Designing a nanobody against mitomycin resistance protein

Target, bacterial mitomycin resistance protein: MQLANVGPATAGDLLLLGIRSLSELRGRDAFELYDALCRKTRERHDPCVIDVFLALVDHANGAPERPWWTYTAERKRLTARRAAGKPRR

Starting nanobody, numbered sequentially rather than by an antibody scheme: DVQLVESGGGLVQPGGSLRLSCAASESIPRNDQMAWYRQGPGEQRELVAVILTERFIFYADSVKGRFTISRDNAKNMVYLLMSNLRPEDTAVYYCNRPGDRPWGQGTQVTVSS

Computed backbone of the complex, before any changes:
């Protein structure tokens, strides 16, 4: 079984953003991180990359590390709220 | 500050395995990314693998599926398990925090019949 680089994003993507530790993700916004990655690489990435960033930010803020796919529902809710102009609380 | 010492290299036949170790002289801050790099003869140093957490890792295309990076924060160790080694994996292997200086001495891996 090949274990390398599975999932929508990898630790290499954080290095592209200049992020070298989990603590640097505290208080960061997963959507801002996604937008920065797209700008840095000059391409649109799979929206599930946002799920990875949600998981990493949540973990950096103190939650246990969870698989990225457990954040898909939250990402979709946040996407809908951002489209409707409602801020996250 | 933190000194990183690589070990575990050696001469191995193609298809063989080795485990490299990276020992830190003092505690590495928990959750810093740690990386293995390598430099082959006459080549530039290249990134091989990066680990942030057990669930968040990166491998260069040339080694994925064959190499496994891991860390043991309690022992201040980082490892690189290399399997199915090929002659092109011959290099001095270095451990470091991405972007950090200076480099250690490295550990030589030679894959030859």
């Amino acid at each position: 079984m090949q274990l390398a680089n599975v999932g929508p994003a990898t630790a290499g993507d954080l290095l592209l953003l200049g992020i070298r530790s989990l603590s640097e993700l505290r208080g960061r916004d997963a959507f801002e991180l996604y937008d920065a990655l797209c700008r840095k690489t000059r391409e649109r990435h799979d929206p599930c990359v946002i799920d990875v960033f949600l998981a990493l930010v949540d973990h950096a803020n103190g939650a246990p590390e969870r698989p990225w796919w457990t954040y898909t529902a939250e990402r979709k809710r946040l996407t809908a709220r951002r489209a409707a102009g409602k801020p996250r609380r | 500050d933190v000194q990183l010492v690589e070990s575990g290299g050696g001469l191995v036949q193609p298809g063989g395995s080795l485990r490299l170790s990276c020992a830190a002289s003092e505690s590495i801050p928990r959750n810093d990314q740690m990386a293995w790099y390598r430099q082959g003869p006459g080549e530039q140093r290249e990134l091989v693998a990066v680990i942030l957490t057990e669930r968040f890792i990166f491998y260069a295309d040339s080694v994925k599926g064959r190499f496994t990076i891991s860390r043991d924060n309690a022992k201040n160790m980082v490892y690189l398990l290399m399997s199915n080694l090929r002659p092109e994996d011959t290099a001095v292997y270095y451990c470091n925090r991405p972007g950090d200086r200076p480099w250690g001495q490295g550990t030589q891996v030679t894959v030859s019949s």

All structures and binding effects here are computed estimates that only experiments could confirm.

Trial 1. Binder Asn31, in CDR1, rests against target Leu22 and shares a backbone hydrogen bond with it. What does p.Asn31Asp do?

Prediction: It ranks better and becomes the incumbent, the best design so far. Asp31 keeps both contacts, while binder Phe58 and Tyr59 lose theirs with target Ala4 and Asn5. The contacts do not explain the gain.

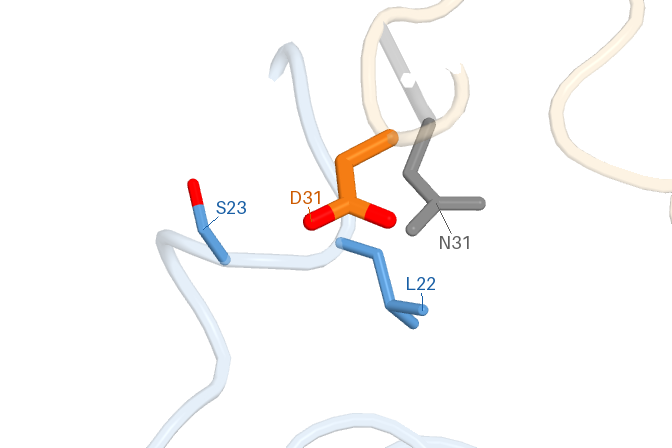
p.Asn31Asp beside target Leu22 and Ser23, with the old side chain gray, the new one orange and target residues blue. Throughout, dashed lines are the polar contacts of just the one model drawn; a bond that most other predictions lack is treated as absent in the text.

Trial 2. In CDR2, Leu52 lies against target Ser21 and Leu22, while Tyr59 has no lasting contact. How do p.Leu52Phe and p.Tyr59Gln fare together?

Prediction: The pair is strongly disfavored by the calculation, which cannot place the binder reliably. The incumbent stays. A ring may be too bulky at 52, but neither change is isolated.

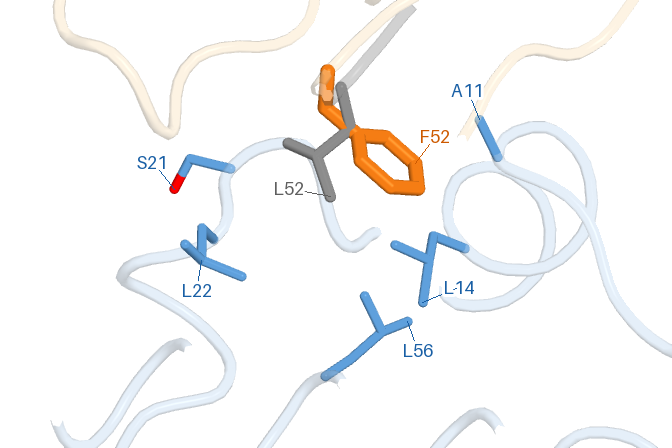
p.Leu52Phe overlaid on the incumbent's pose, near target Leu14, Ser21 and Leu22.

Trial 3. CDR1's Gln33 hydrogen-bonds to the backbone of target Ala11, contacts Leu15 and Arg20, and pairs backbones with Arg20. What follows from p.Gln33Leu?

Prediction: The modelled interface improves, and the change is kept. Leu33 gives up the Ala11 bond, retains the rest and adds target Leu14. A hydrocarbon side chain probably suits these neighboring leucines better than an amide.

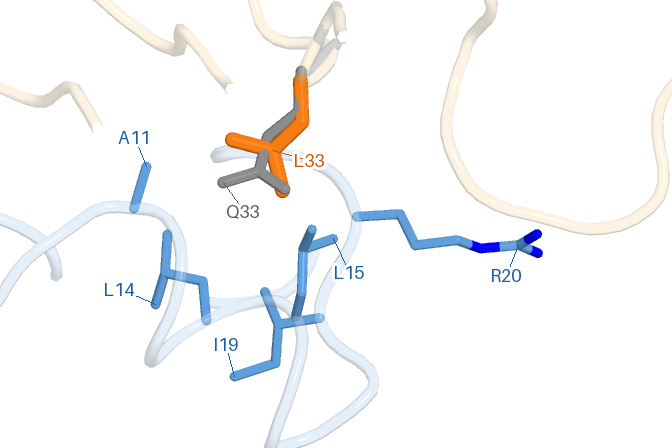
p.Gln33Leu among target Ala11, Leu14, Leu15 and Arg20.

Trial 4. Binder Tyr59 now grazes target Ala4 and Asn5. Does p.Tyr59Arg matter?

Prediction: The ranking is essentially unchanged, so tyrosine stays. Arg59 only brushes target Gln2, Leu3 and Asn5, though binder Ile57 gains a backbone bond to target Ala11. Neither side chain seems to contribute much here.

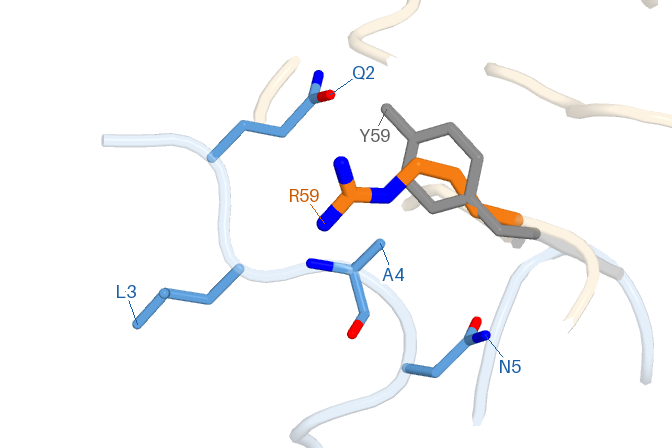
p.Tyr59Arg beside target Gln2, Leu3, Ala4 and Asn5.

Trial 5. Binder Leu33 contacts target Leu14, Leu15 and Arg20, and Phe58 in CDR2 covers target Thr10, Ala11 and Gly12. What about p.Leu33Glu with p.Phe58Lys?

Prediction: The variant ranks far worse, with no dependable binding geometry, and is dropped. Burying charge against largely nonpolar surfaces is probably costly, though either change could be responsible.

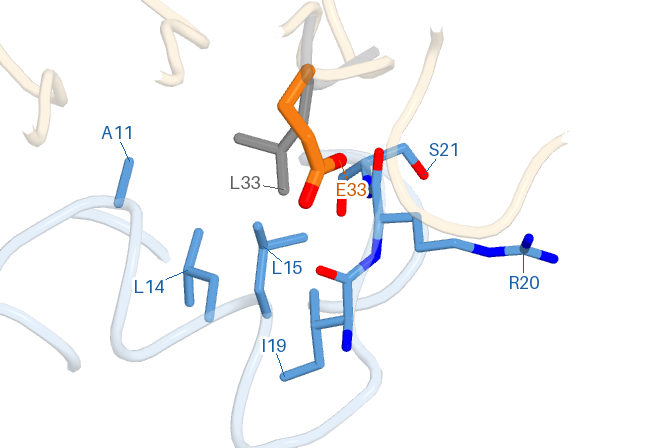
p.Leu33Glu overlaid on the incumbent's pose, near target Leu14, Leu15 and Arg20.

Trial 6. CDR2's Ile57 skims target Asn5, Thr10 and Ala11, and CDR3's Pro98 rests on target Leu15. How do p.Ile57Thr and p.Pro98Gly compare?

Prediction: The combination is computed to be favorable and becomes the incumbent. Thr57 pairs backbones with target Ala11, and the Gly98 backbone bonds to target Arg20. Binder Leu47, Leu52 and Lys64 gain target Leu15, Ser21 and Ala4, respectively, while binder Leu33 loses target Leu14. Closer backbone contact may help, but the credit cannot be divided.

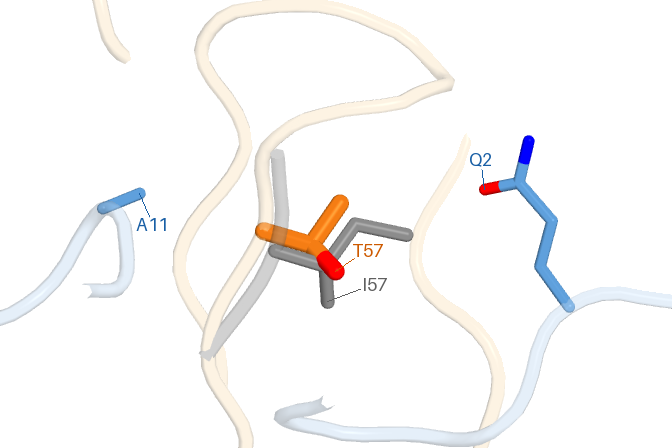
p.Ile57Thr with target Gln2 and Ala11.

Trial 7. Binder Thr53 hydrogen-bonds to target Glu65, binder Glu54 grazes target Gln2, and binder Gly98 bonds to target Arg20. CDR2's Phe56 nestles among target Ala9, Thr10, Ala11, Leu14, Val52 and Leu56. What comes of p.Thr53Asn, p.Glu54Asp, p.Phe56Val and p.Gly98Ile?

Prediction: They are strongly unfavorable in the calculation, leaving the binder's placement uncertain, and are discarded. Valine may underfill the ring's pocket, and isoleucine may crowd position 98; neither is tested alone.

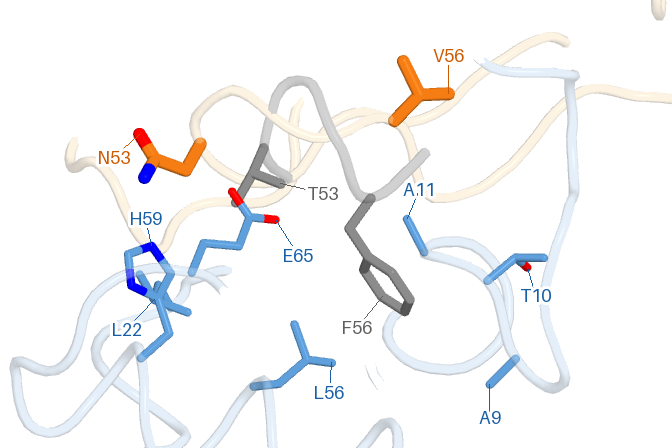
p.Phe56Val and p.Thr53Asn overlaid on the incumbent's pose, near target Ala11, Leu56 and Glu65.

Trial 8. Binder Phe58 covers target Thr10 through Gly12, and the backbone of CDR3's Arg97 bonds to target Arg20. What is the effect of p.Phe58Asp with p.Arg97Tyr?

Prediction: The modelled interface deteriorates sharply, and the incumbent holds. Asp58 hydrogen-bonds to target Thr10 and still meets Gly12, but leaves Ala11. Tyr97 hardly reaches target Arg20, and binder Tyr59 loses target Ala4 and Asn5. One new polar bond apparently cannot offset these combined losses.

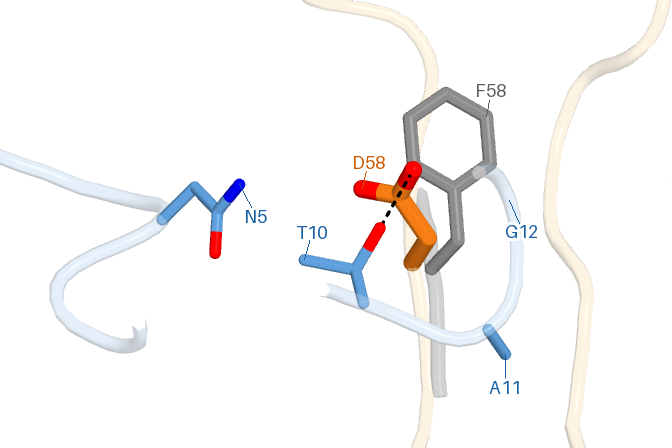
p.Phe58Asp against target Asn5, Thr10, Ala11 and Gly12.

Trial 9. Binder Asp32 brushes target Arg20 and Ser21, and binder Glu54 brushes target Gln2. Binder Arg55 leans on target Glu65, and binder Asp100 forms a salt bridge with target Arg20. Where do p.Asp32Trp, p.Glu54Gln, p.Arg55His and p.Asp100Glu lead?

Prediction: The set is favored by the calculation and carried forward. Trp32 and Gln54 remain peripheral. His55 keeps target Glu65 and adds a backbone bond to Gln2, while Glu100 touches target Arg20 without the salt bridge. Binder Arg97 now bonds to that arginine's backbone instead of using its own. No single cause stands out.

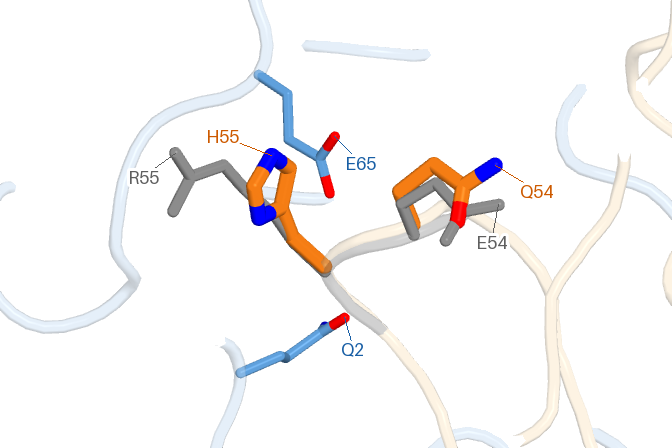
p.Arg55His and p.Glu54Gln near target Gln2 and Glu65.

Trial 10. Binder Phe56 occupies its pocket, while binder Tyr59 contacts target Ala4 and bonds through its backbone to Asn5. What happens with p.Phe56Ile and p.Tyr59Glu?

Prediction: This design ranks far worse and is set aside. Ile56 reaches only target Ala11 and Leu56, and Glu59 holds no consistent contact. Binder Val50 loses target Leu15, and binder Lys64 loses target Ala4 and Asn5. As with valine, a smaller residue probably underfills the pocket, although Glu59 may share the blame.

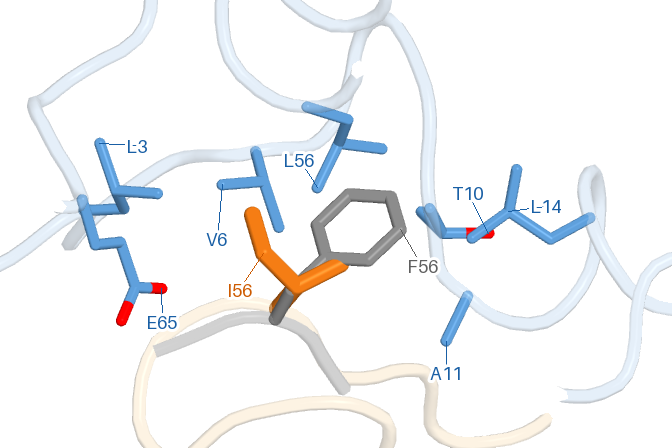
p.Phe56Ile among target Thr10, Ala11, Leu14 and Leu56.

Trial 11. CDR2's Val50 sits against target Ala11 and Leu15. How does p.Val50Ile fare?

Prediction: It is computed to be unfavorable, so valine stays. The binder shifts, and Ile50 meets target Leu14 instead. Despite new contacts elsewhere, binder Phe56 loses target Ala9, Thr10 and Ala11. The extra carbon seems to disturb a snug fit.

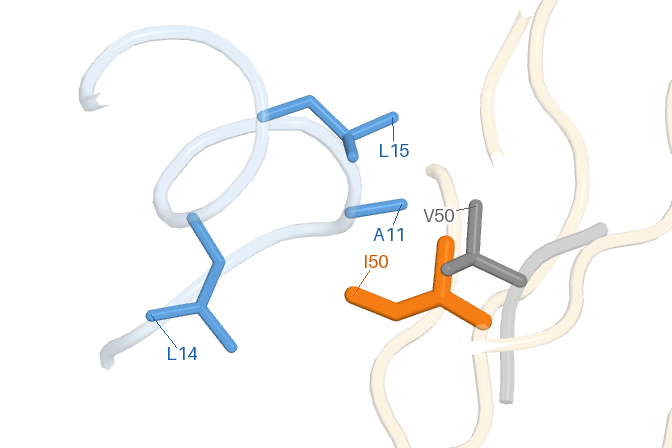
p.Val50Ile beside target Ala11, Leu14 and Leu15.

Trial 12. With Val50 still against target Ala11 and Leu15, what does p.Val50Met do?

Prediction: The calculation disfavors it, and the incumbent remains. Met50 keeps both contacts and adds target Gly12, but binder Leu33 and Leu47 lose target Leu15. Both larger residues therefore appear to cost their neighbors packing.

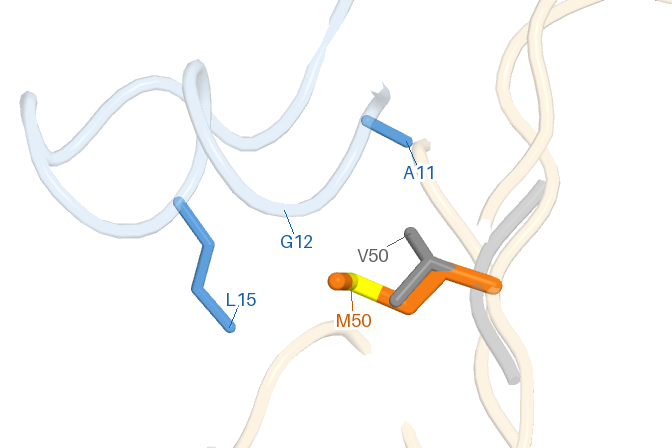
p.Val50Met beside target Ala11, Gly12 and Leu15.

Trial 13. Binder Thr53, in CDR2, both touches and hydrogen-bonds to target Glu65. What results from p.Thr53Asn alone?

Prediction: The effect is about neutral, and threonine is retained. Asn53 keeps the bond without the packing, while other contacts come and go. Either hydrogen-bond donor seems adequate, suggesting this change did not by itself cause trial 7's decline.

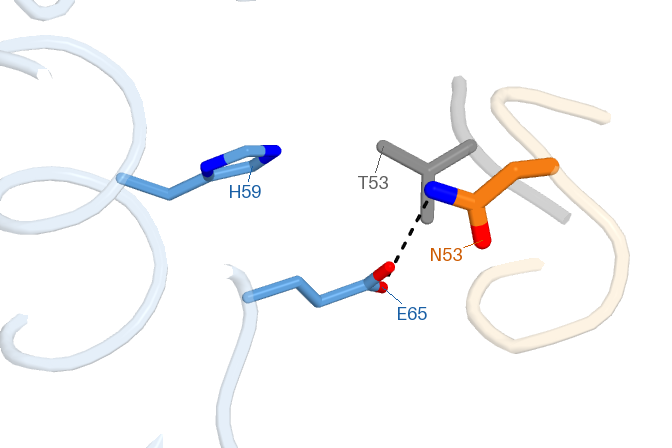
p.Thr53Asn near target His59 and Glu65.

Trial 14. CDR1's Arg30 has no lasting contact. Binder Asp31 holds target Leu22 and now also hydrogen-bonds to Ser23, while binder Arg97 touches target Arg20 and bonds to its backbone. What about p.Arg30Ser, p.Asp31Glu and p.Arg97Gln?

Prediction: The modelled interface improves, giving a new incumbent. Ser30 stays clear of the target. Glu31 keeps target Leu22 and trades Ser23 for a salt bridge with Arg26, and Gln97 preserves the contacts with target Arg20. Binder Leu33 and Phe58 regain target Leu14 and Asn5. Glutamate's longer reach and less positive charge near the target's arginines may both contribute.

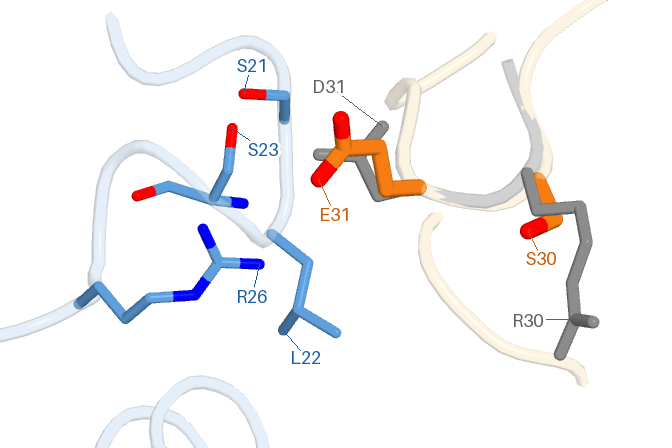
p.Asp31Glu and p.Arg30Ser with target Leu22, Ser23 and Arg26.

Trial 15. Binder Leu52 rests on target Leu22. How does p.Leu52Asn compare?

Prediction: It ranks far worse, yields no trustworthy arrangement of the complex, and is rejected. Asparagine is similar in size but polar, so a nonpolar contact probably matters here. Trial 2 hints that shape matters too.

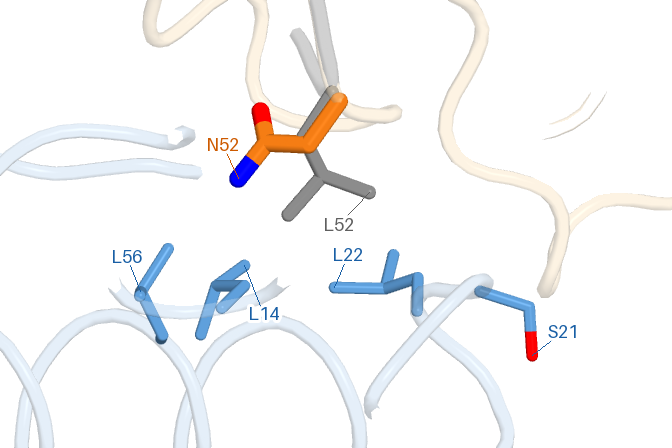
p.Leu52Asn overlaid on the incumbent's pose, near target Leu14, Ser21 and Leu22.

Trial 16. Binder Glu31 pairs with target Arg26, binder His55 touches target Glu65, and binder Gln97 and Gly98 bond to target Arg20. What follows from p.Glu31Asp, p.His55Arg, p.Gln97Arg and p.Gly98Ala?

Prediction: The modelled interface deteriorates, so the incumbent stands. Asp31 exchanges target Arg26 for Ser23, and Arg55 keeps target Glu65. Arg97 bridges to target Glu24 but brings positive charge close to Arg20. Ala98 loses the bond to target Arg20 and touches Leu15, which binder Leu33, Leu47 and Val50 all lose. Repulsion and crowding are plausible causes, neither isolated.

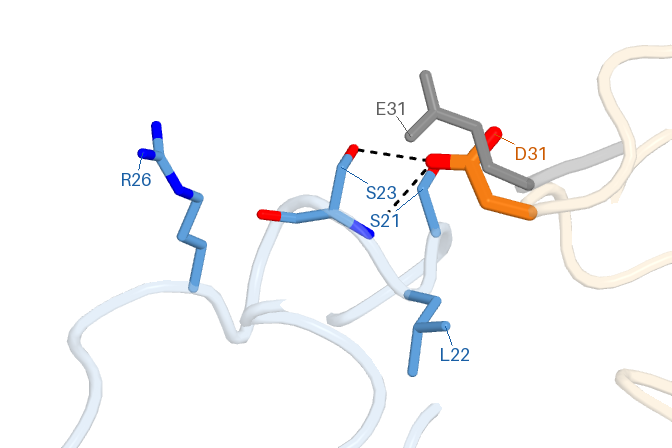
p.Glu31Asp near target Leu22, Ser23 and Arg26.

The best design overall comes from trial 14 and includes the changes of trials 1, 3, 6 and 9, with Glu replacing Asp at 31. It ranks far better than the start, with a confidently predicted interface.

Final nanobody: DVQLVESGGGLVQPGGSLRLSCAASESIPSEWLMAWYRQGPGEQRELVAVILTQHFTFYADSVKGRFTISRDNAKNMVYLLMSNLRPEDTAVYYCNQGGERPWGQGTQVTVSS

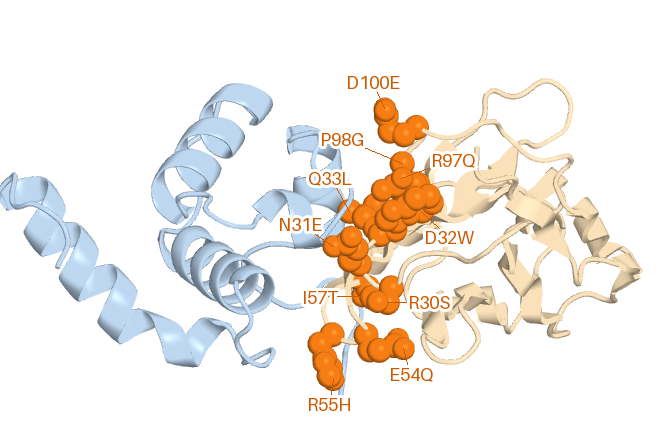
The final complex, with the target pale blue, the binder pale orange and side chains that differ from the start as orange spheres.

The predictions favor a closely fitted nonpolar core: binder Leu33, Leu47 and Val50 around target Leu15, Leu52 against target Leu22, Phe56 in the pocket lined by target Leu14, Val52 and Leu56, and Phe58 across target Thr10 to Gly12. Around it, they favor an acidic residue at binder 31 near target Arg26 and a hydrogen-bond donor at 53 for target Glu65. With support only from combined changes, they also favor Thr57 pairing backbones with target Ala11, and neutral Gln97, small Gly98 and acidic Glu100 around target Arg20.

The clearest things to avoid are a larger side chain at binder 50 and a polar one at 52. Combined changes also warn against charge at 33 or 58, a smaller residue at 56, a ring at 52 and extra bulk at 98.